The target is an amino acid-binding protein from Desulfovibrionaceae.

Target sequence (residues written without a prefix): MFDRNVTKVVQDCILDSGIQAKVVAEKINKPYSTLMREINPFDASAKLGAETLLEIMKVTDDIRPLQFMAMEMGYDLDTGTA

Starting antibody Fv (heavy chain H: and light chain L:, each numbered sequentially): VH: QVQLVQSGAEVKKPGSSVKVSCKASGGNLDNLIISWVRQAPGQGLEWMGWIRPSTGNTNYAQKFQGRVIITADESSNTAYMELNSLKSEDTAVYYCAKMPTDLRLLPPGSTYLDPPIWGQGTMVTVSS VL: DIVLTQTPLSLPVSLGDQASISCRSSQSLLDYYGNSYIHWYLQKPGQSPKLLIYKTSNRASGVPDRFSGSGSGTDFTLKISRVEAEDLGVYFCSQNTGNRRWTFGAGTKLELK

Folding the sequences together gives this model.
């Protein structure tokens, strides 16, 4: 089962985005295979860097990793979405 | 409060393109996300895509990928939706809608509402 | 993408009746705070949709308390305790998550018998 962690949330951002993962990799100037390893929550040897996390959020325009981090710190980051 | 005013009705032939405009007043586009949603007569709503004008980022529904181009011009405070290769089934009212982009750091269990603001709609009729 | 399935598609009523509309999501709509991001709109002929209920159960400003929403995860319900003439129209459930890929149920037409 997935660990409850920010890497899984970032993987979901890319998989849910409607943007091909290869295109996301191009936009953030990272090799596709490297990106896929880094966002794999089961790959203990590949680490997702903070800057890569930020770039993925910018490209996908998806703030779920930020909301996850806020919740882990005891805050509620609300979008006002309806 | 932001208001969205759309361009007027259009009649188009199959195979052509249409470009609908959505002008914001009472606020700037630069901190908004503008979605485009259409509704065929007597049918439900279909989301087409969105744009964040400040970055130029777009996201398209799979059904419209390759046929729709959403753009924005911050200097005229106007968003645009272009739909190419029109067919009769593209006959619909096309709406733009302002989506929430504000984030608020609230106490746990609190919530905030920023509802969509809809344009008046633009009827596009595709007929031979 | 998330599919929302509404039932029924048509709901004939008499004024004063209770009405109940169901919306089922193809994926869980729970966020990390335990909120479910299902929203309900009413659309009258010739108008854009108007928000009634947001995040499952919260009434938008000016919405009468005869409207209520409930559910969690994948199964959601909108109820109207006593239908009034102004309540007639088409009701849509809607979801819009953190990536803003917006989807809608097919709609339920609330109409007089």
């Amino acid at each position: 089962m997935f660990d409850r962690n920010v890497t899984k949330v970032v993987q979901d951002c890319i998989l849910d985005s409607g943007i091909q993962a290869k295109v996301v990799a191009e936009k953030i100037n990272k090799p596709y295979s490297t990106l896929m390893r880094e966002i794999n929550p089961f790959d203990a040897s590949a680490k997702l860097g903070a800057e890569t996390l930020l770039e993925i959020m910018k490209v996908t325009d998806d703030i779920r990793p930020l909301q996850f981090m806020a919740m882990e710190m005891g805050y509620d980051l609300d979008t006002g979405t309806a | 409060q932001v208001q969205l005013v759309q361009s007027g009705a259009e009649v188009k032939k199959p195979g052509s393109s249409v470009k609908v405009s959505c002008k914001a007043s009472g606020g700037n586009l630069d901190n908004l996300i503008i979605s485009w949603v259409r509704q065929a007569p007597g049918q439900g709503l279909e989301w087409m895509g969105w744009i964040r004008p400040s970055t130029g980022n777009t996201n398209y529904a799979q059904k419209f990928q390759g046929r729709v181009i959403i753009t924005a011009d911050e200097s005229s405070n106007t968003a645009y939706m272009e739909l190419n290769s029109l067919k009769s089934e593209d006959t619909a009212v096309y709406y733009c809608a302002k989506m929430p982009t504000d984030l608020r750091l609230l106490p746990p269990g609190s919530t905030y509402l920023d509802p969509p603001i809809w344009g008046q709609g633009t009827m596009v009729t595709v007929s031979s | 993408d998330i599919v929302l399935t509404q039932t029924p598609l048509s709901l004939p009523v008499s004024l004063g009746d209770q009405a109940s509309i169901s919306c089922r999501s193809s994926q869980s709509l729970l966020d990390y705070y335990g909120n479910s991001y299902i929203h309900w709109y009413l659309q009258k002929p010739g108008q854009s949709p108007k928000l009634l209920i947001y995040k499952t159960s919260n009434r938008a400003s000016g919405v009468p308390d005869r409207f209520s929403g409930s559910g969690s995860g994948t199964d959601f319900t909108l109820k109207i305790s006593r239908v009034e003439a102004e309540d007639l129209g088409v009701y849509f459930c809607s979801q819009n998550t953190g990536n803003r890929r917006w989807t809608f149920g097919a709609g339920t037409k609330l109409e007089l018998k």

All structures and binding effects here are a prediction model's best guesses, not measurements.

The first step combines H:N57V and H:L103I. H:Asn57 hydrogen-bonds to the backbone of target Lys58, and H:Leu103, in CDR-H3, rests on Ile63, Leu77 and Thr79. With both edits in place, the binder is predicted to outbind the starting design, and it becomes the baseline. The valine gives up the hydrogen bond, while the isoleucine keeps Ile63 and Leu77. A branched side chain may fit this hydrophobic patch better, though the contacts show no clear gain.

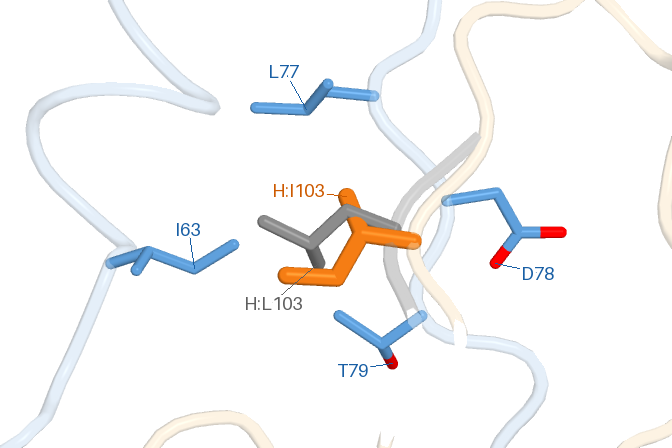
H:L103I beside Ile63, Leu77 and Thr79, with the old side chain gray, the new one orange and target residues blue. Dashes in these pictures mark polar contacts in a single prediction; the description keeps to bonds found in a majority of the models.

Next come H:S110T, H:Y112W and L:Y32F. H:Ser110 grazes Asp76 and Asp78, H:Tyr112 lies along Asp78 to Gly80 with several hydrogen bonds, and L:Tyr32 touches Phe68 and Met71. Our model estimates that these edits diminish binding, so they are dropped. The phenylalanine adds contacts with Phe2 and Arg4, but the tryptophan misses the bond to Gly80, and L:Asn99 lets go of Asp16. The larger indole may shift the fit.

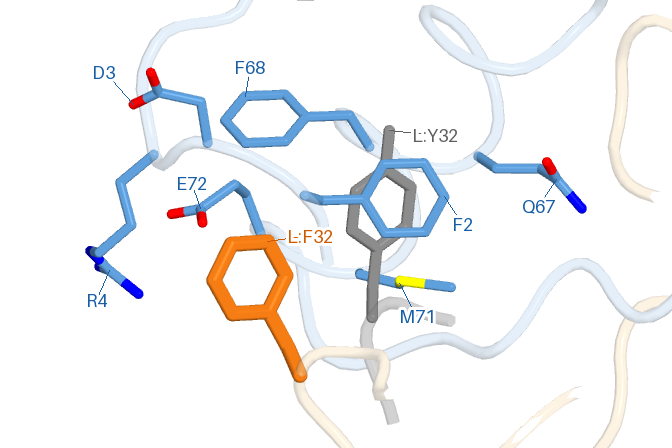
L:Y32F near Phe2, Arg4, Phe68 and Met71.

The third step makes H:P100S, L:Y33F and L:G98Y. H:Pro100 touches Thr81, L:Tyr33 rests on Met71 and bonds to its backbone, and L:Gly98 only skims Asp61 to Arg64. If we introduce these edits, we see tighter predicted binding, and all three join the baseline. H:Ser100 covers Gly80 and Thr81, L:Phe33 settles among Gln67, Met71, Asp76 and Leu77, and L:Tyr98 reaches Asp16, Asp62 and Arg64. H:Asp102 also gains a backbone bond with Gly80. Broader packing plausibly drives the gain.

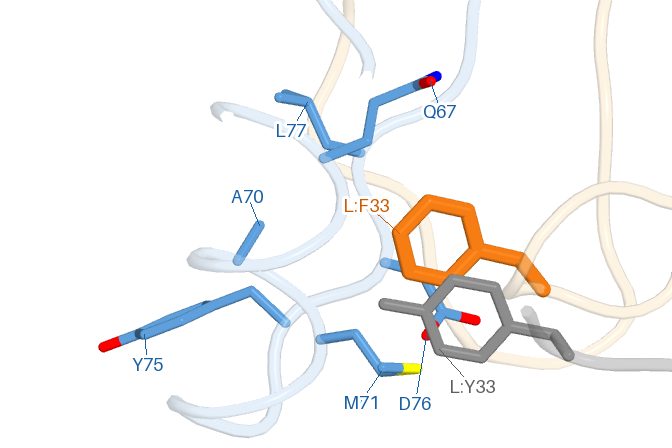
L:Y33F among Gln67, Met71, Asp76 and Leu77.

H:D102E, H:L113F and L:N96S follow. H:Asp102 holds that bond with Gly80, H:Leu113 hardly meets Gly80 and Ala82, and L:Asn96 bonds to the Ala82 backbone. With these changes, predicted binding suffers, and the baseline stays. H:Phe113 packs against Gly80 to Ala82, and L:Ser96 still bonds to Ala82. However, the backbone bonds from H:Glu102 to Gly80 and from H:Leu106 to Asp76 are missing, suggesting looser pairing with the target's C-terminal strand.

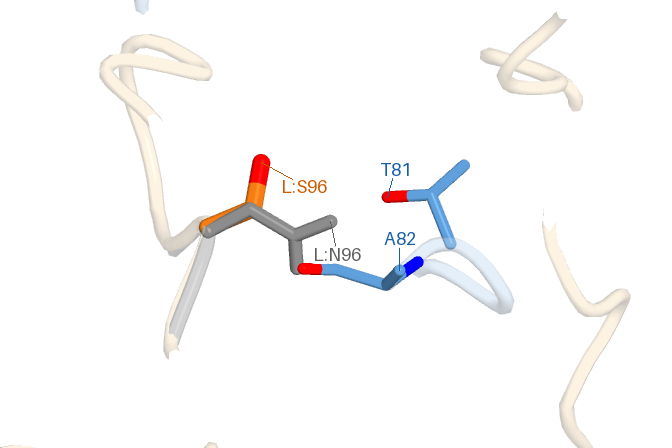
L:N96S beside Thr81 and Ala82.

The next step pairs H:D102R, again at the Gly80 contact, with L:Y98G, which removes the ring lying on Asp16, Asp62 and Arg64. Our model suggests that the pair hinders recognition of the target, and neither edit is kept. Both new residues make only glancing contact, and H:Thr111 loses its bond to Asp78. A disturbed CDR-H3, the missing ring or both could be responsible.

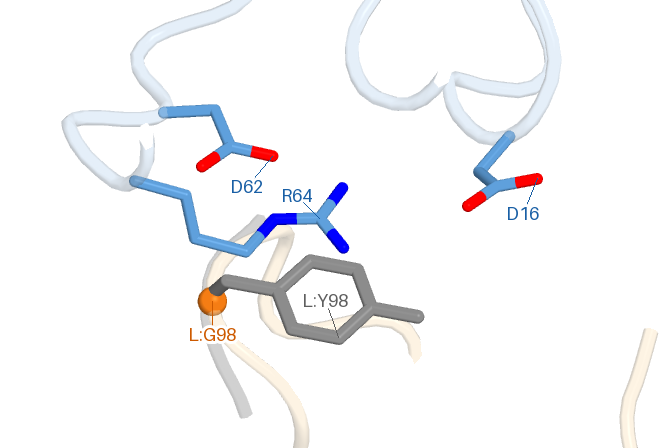
L:Y98G near Asp16, Asp62 and Arg64.

The sixth step applies H:R52H, H:S100A and L:Y32L. H:Arg52 forms a salt bridge with Asp61, H:Ser100 touches Gly80 and Thr81, and L:Tyr32 lies on the helix at Gln67, Phe68 and Met71. With these in place, the binder is predicted to fall far short of the baseline, which stands. The model cannot place it reliably. Histidine is shorter than arginine and mostly neutral, so losing the salt bridge is a plausible cause.

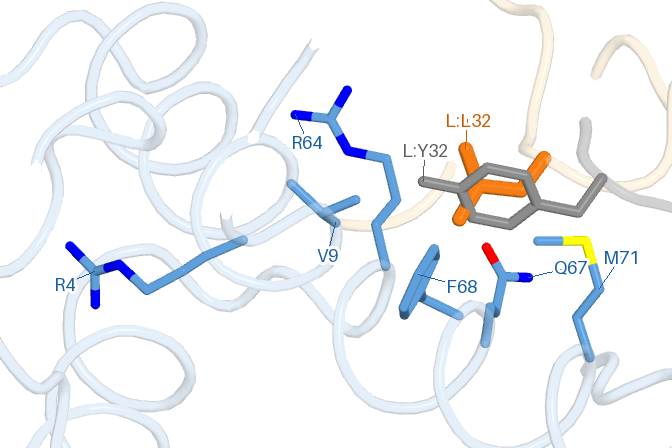
L:Y32L near Gln67, Phe68 and Met71.

Then come H:D102A, L:D31E and L:R101T. H:Asp102 pairs with the Gly80 backbone, L:Asp31 sits near the like-charged Asp78, and L:Arg101 touches and bonds to Ser17. Our model estimates that the set sharply diminishes binding, and it is discarded. No dependable complex emerges. Glutamate retains the charge repulsion, and threonine may be too short to reach Ser17.

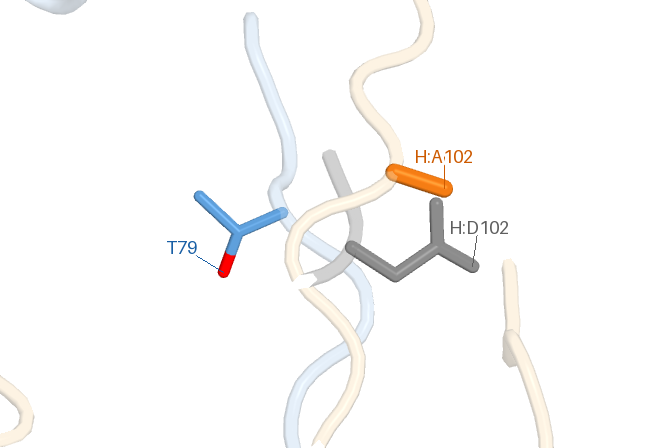
H:D102A near Thr79.

H:L106A, H:L113A and L:R100A trim three side chains. H:Leu106 pairs with the Asp76 backbone and rests on Asp78, H:Leu113 grazes Gly80 and Ala82, and L:Arg100 makes a second salt bridge with Asp61. If we introduce the alanines, we see much looser predicted binding, so they are dropped. The binder's position is uncertain, but alanine can neither pair with Asp61's charge nor pack as leucine does, and either loss may matter.

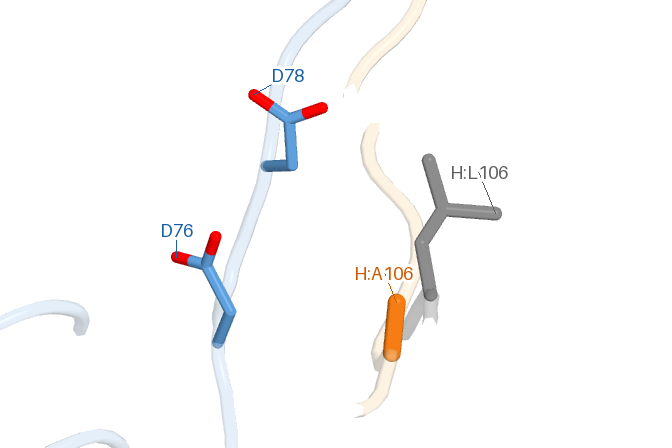
H:L106A beside Asp76 and Asp78.

H:R52Q and L:F33Y alter the arginine bridging to Asp61 and the ring among Gln67, Met71, Asp76 and Leu77. In this case, predicted binding suffers badly, and the baseline holds. There is no trustworthy structure to inspect. Since earlier designs dock with L:Tyr33, suspicion falls mainly on the uncharged glutamine, consistent with the step containing H:R52H.

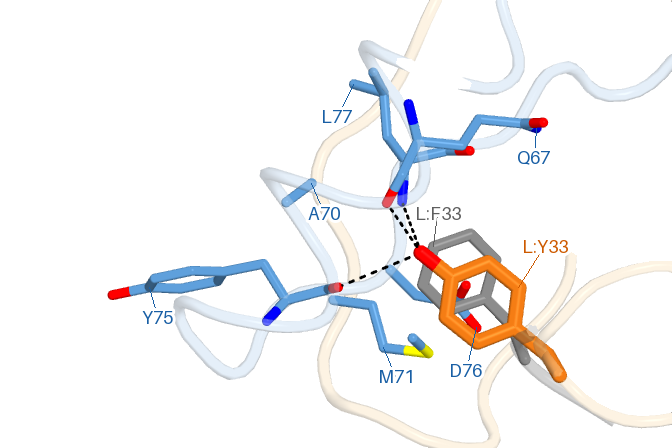
L:F33Y among Gln67, Met71, Asp76 and Leu77.

The tenth step makes H:R104K, H:L105F and H:Y112F, all in CDR-H3. H:Arg104 pairs with the Asp78 backbone, H:Leu105 touches Tyr75 and Leu77, and H:Tyr112 lies along Asp78 to Gly80, bonding to the latter. Our model suggests that these edits enhance recognition, and they enter the baseline. The contacts persist except for the tyrosine's hydrogen bond, while H:Ile103 regains Thr79 and L:Asn96 adds a bond to Thr81. The phenyl rings may sit more snugly along the strand, though no edit is isolated.

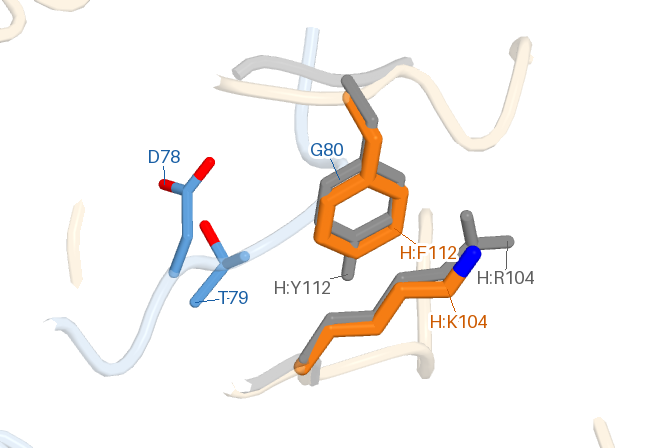
H:Y112F and H:R104K along Asp78, Thr79 and Gly80.

H:S100P, L:N99S and L:R100K come next. H:Ser100 touches Gly80 and Thr81, L:Asn99 bonds to the Asp16 backbone, and L:Arg100 bridges to Asp61. With these in place, the binder is predicted to underperform the baseline by a wide margin, and they are not kept. Yet the new residues preserve those contacts, and the proline adds Ala82. L:Tyr98 slips off Asp62, but that hardly explains so large a drop.

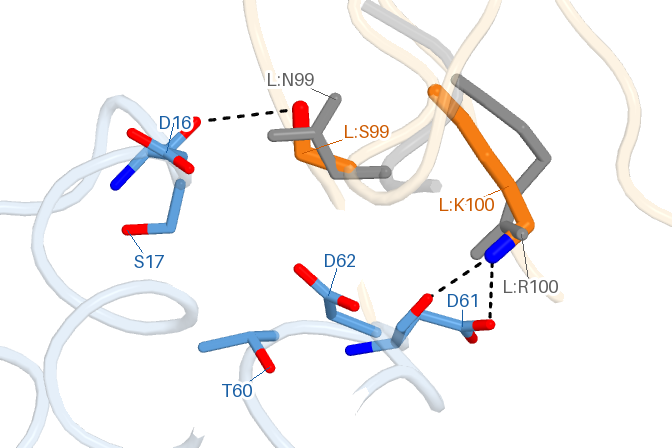
L:N99S and L:R100K near Asp16, Ser17 and Asp61.

The next step combines H:D102E, H:L106V and H:L113F. H:Asp102 and H:Leu106 pair with the backbone at Gly80 and Asp76, and H:Leu113 skims Gly80 and Ala82. Our model estimates that binding is essentially unchanged, so the baseline remains. Both backbone bonds survive this time. H:Phe113 packs on Ala82 while L:Tyr41 and L:Leu51 lose it, perhaps an even trade. H:D102E and H:L113F thus seem tolerable in this setting.

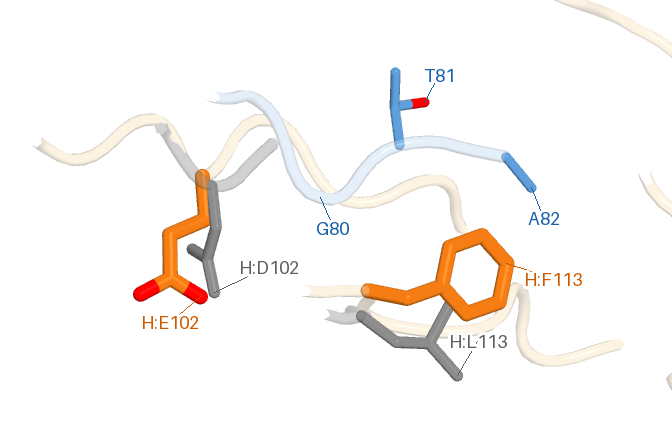
H:D102E and H:L113F beside Gly80, Thr81 and Ala82.

H:L113H, L:F33E and L:Y98H follow. H:Leu113 is at the edge of Gly80 and Ala82, L:Phe33 sits against Gln67, Met71, Asp76 and Leu77, and L:Tyr98 covers Asp16, Asp62 and Arg64, bonding to Asp16. If we introduce these edits, we see far weaker predicted binding, and they are rejected. The model finds no convincing arrangement. A carboxylate at L:33 probably suits neither the hydrophobic Met71 and Leu77 nor the acidic Asp76.

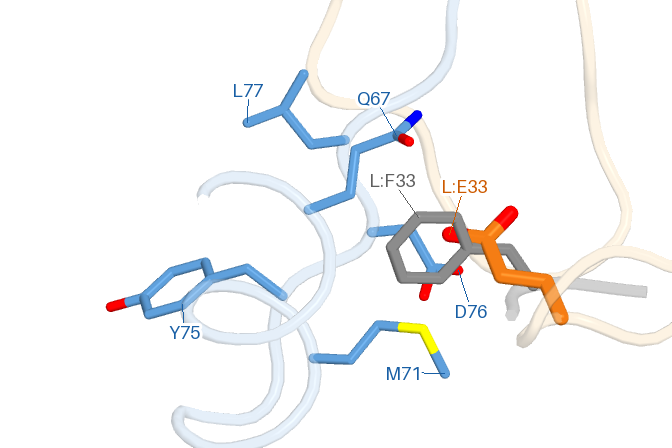
L:F33E among Gln67, Met71, Asp76 and Leu77.

Another step makes H:K104P, H:F105L and L:N96S. H:Lys104 pairs with the Asp78 backbone, H:Phe105 rests on Tyr75 and Leu77, and L:Asn96 bonds to Thr81. Here predicted binding suffers heavily, leaving the baseline in place. The docking is unreliable. Proline is the likeliest cause, since it lacks the amide hydrogen used in strand pairing, and the other two residues both appear in designs that dock.

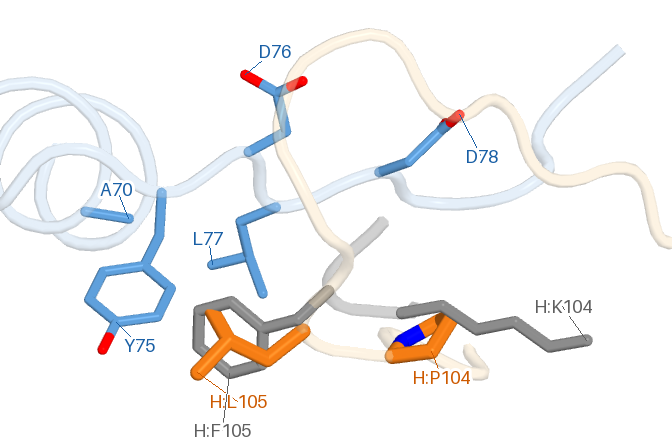
H:F105L and H:K104P beside Tyr75, Leu77 and Asp78.

H:V57Y, H:F105I and L:Y98A come next. H:Val57 grazes Lys58, Val59 and Asp61, H:Phe105 touches Tyr75 and Leu77, and L:Tyr98 covers Asp16, Asp62 and Arg64. Our model suggests that these edits leave recognition about the same, so they are not adopted. H:Tyr57 packs against Lys27, Lys58 and Val59, while the isoleucine keeps only Tyr75 and the alanine makes little contact. The new ring may offset the two that are removed.

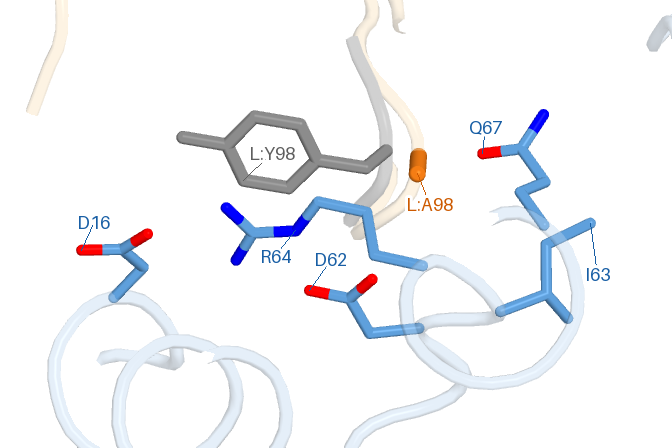
L:Y98A near Asp16, Asp62 and Arg64.

The best design is the baseline from the tenth step, carrying H:N57V, H:P100S, H:L103I, H:R104K, H:L105F, H:Y112F, L:Y33F and L:G98Y. It is predicted to bind far better than the start, with moderate confidence in the modelled interface.

Final sequence: VH: QVQLVQSGAEVKKPGSSVKVSCKASGGNLDNLIISWVRQAPGQGLEWMGWIRPSTGVTNYAQKFQGRVIITADESSNTAYMELNSLKSEDTAVYYCAKMSTDIKFLPPGSTFLDPPIWGQGTMVTVSS VL: DIVLTQTPLSLPVSLGDQASISCRSSQSLLDYFGNSYIHWYLQKPGQSPKLLIYKTSNRASGVPDRFSGSGSGTDFTLKISRVEAEDLGVYFCSQNTYNRRWTFGAGTKLELK

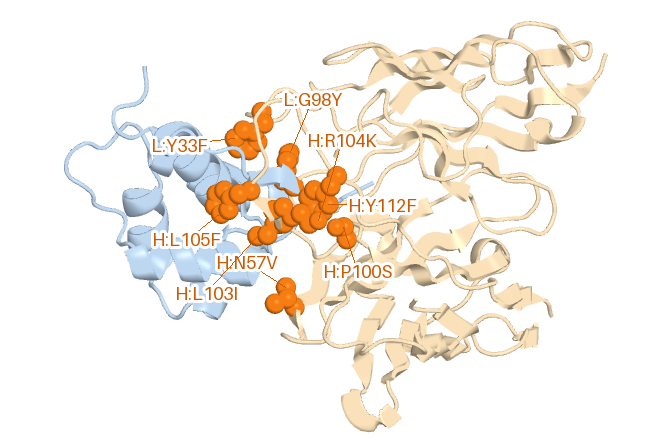
The whole final complex, with the target pale blue, the binder pale orange and side chains that differ from the start as orange spheres.

Because edits come in groups, each lesson is an inference. The predictions favor a CDR-H3 that pairs with the target's C-terminal stretch, through backbone bonds from H:106 to Asp76, H:104 to Asp78, and H:102 and H:114 to Gly80. Around these, they favor hydrophobic side chains: isoleucine at H:103 on Ile63 and Leu77, and phenylalanine at H:105 on Tyr75 and Leu77 and at H:112 along Asp78 to Gly80. The helix around Met71 suits L:Tyr32 and L:Phe33, and Asp61 suits arginines at both H:52 and L:100. Tyrosine at L:98 adds useful-looking contact but appears dispensable alongside other changes.

The predictions argue against removing either positive charge at Asp61, placing proline at H:104, putting an acid at L:33, or enlarging H:112 to tryptophan.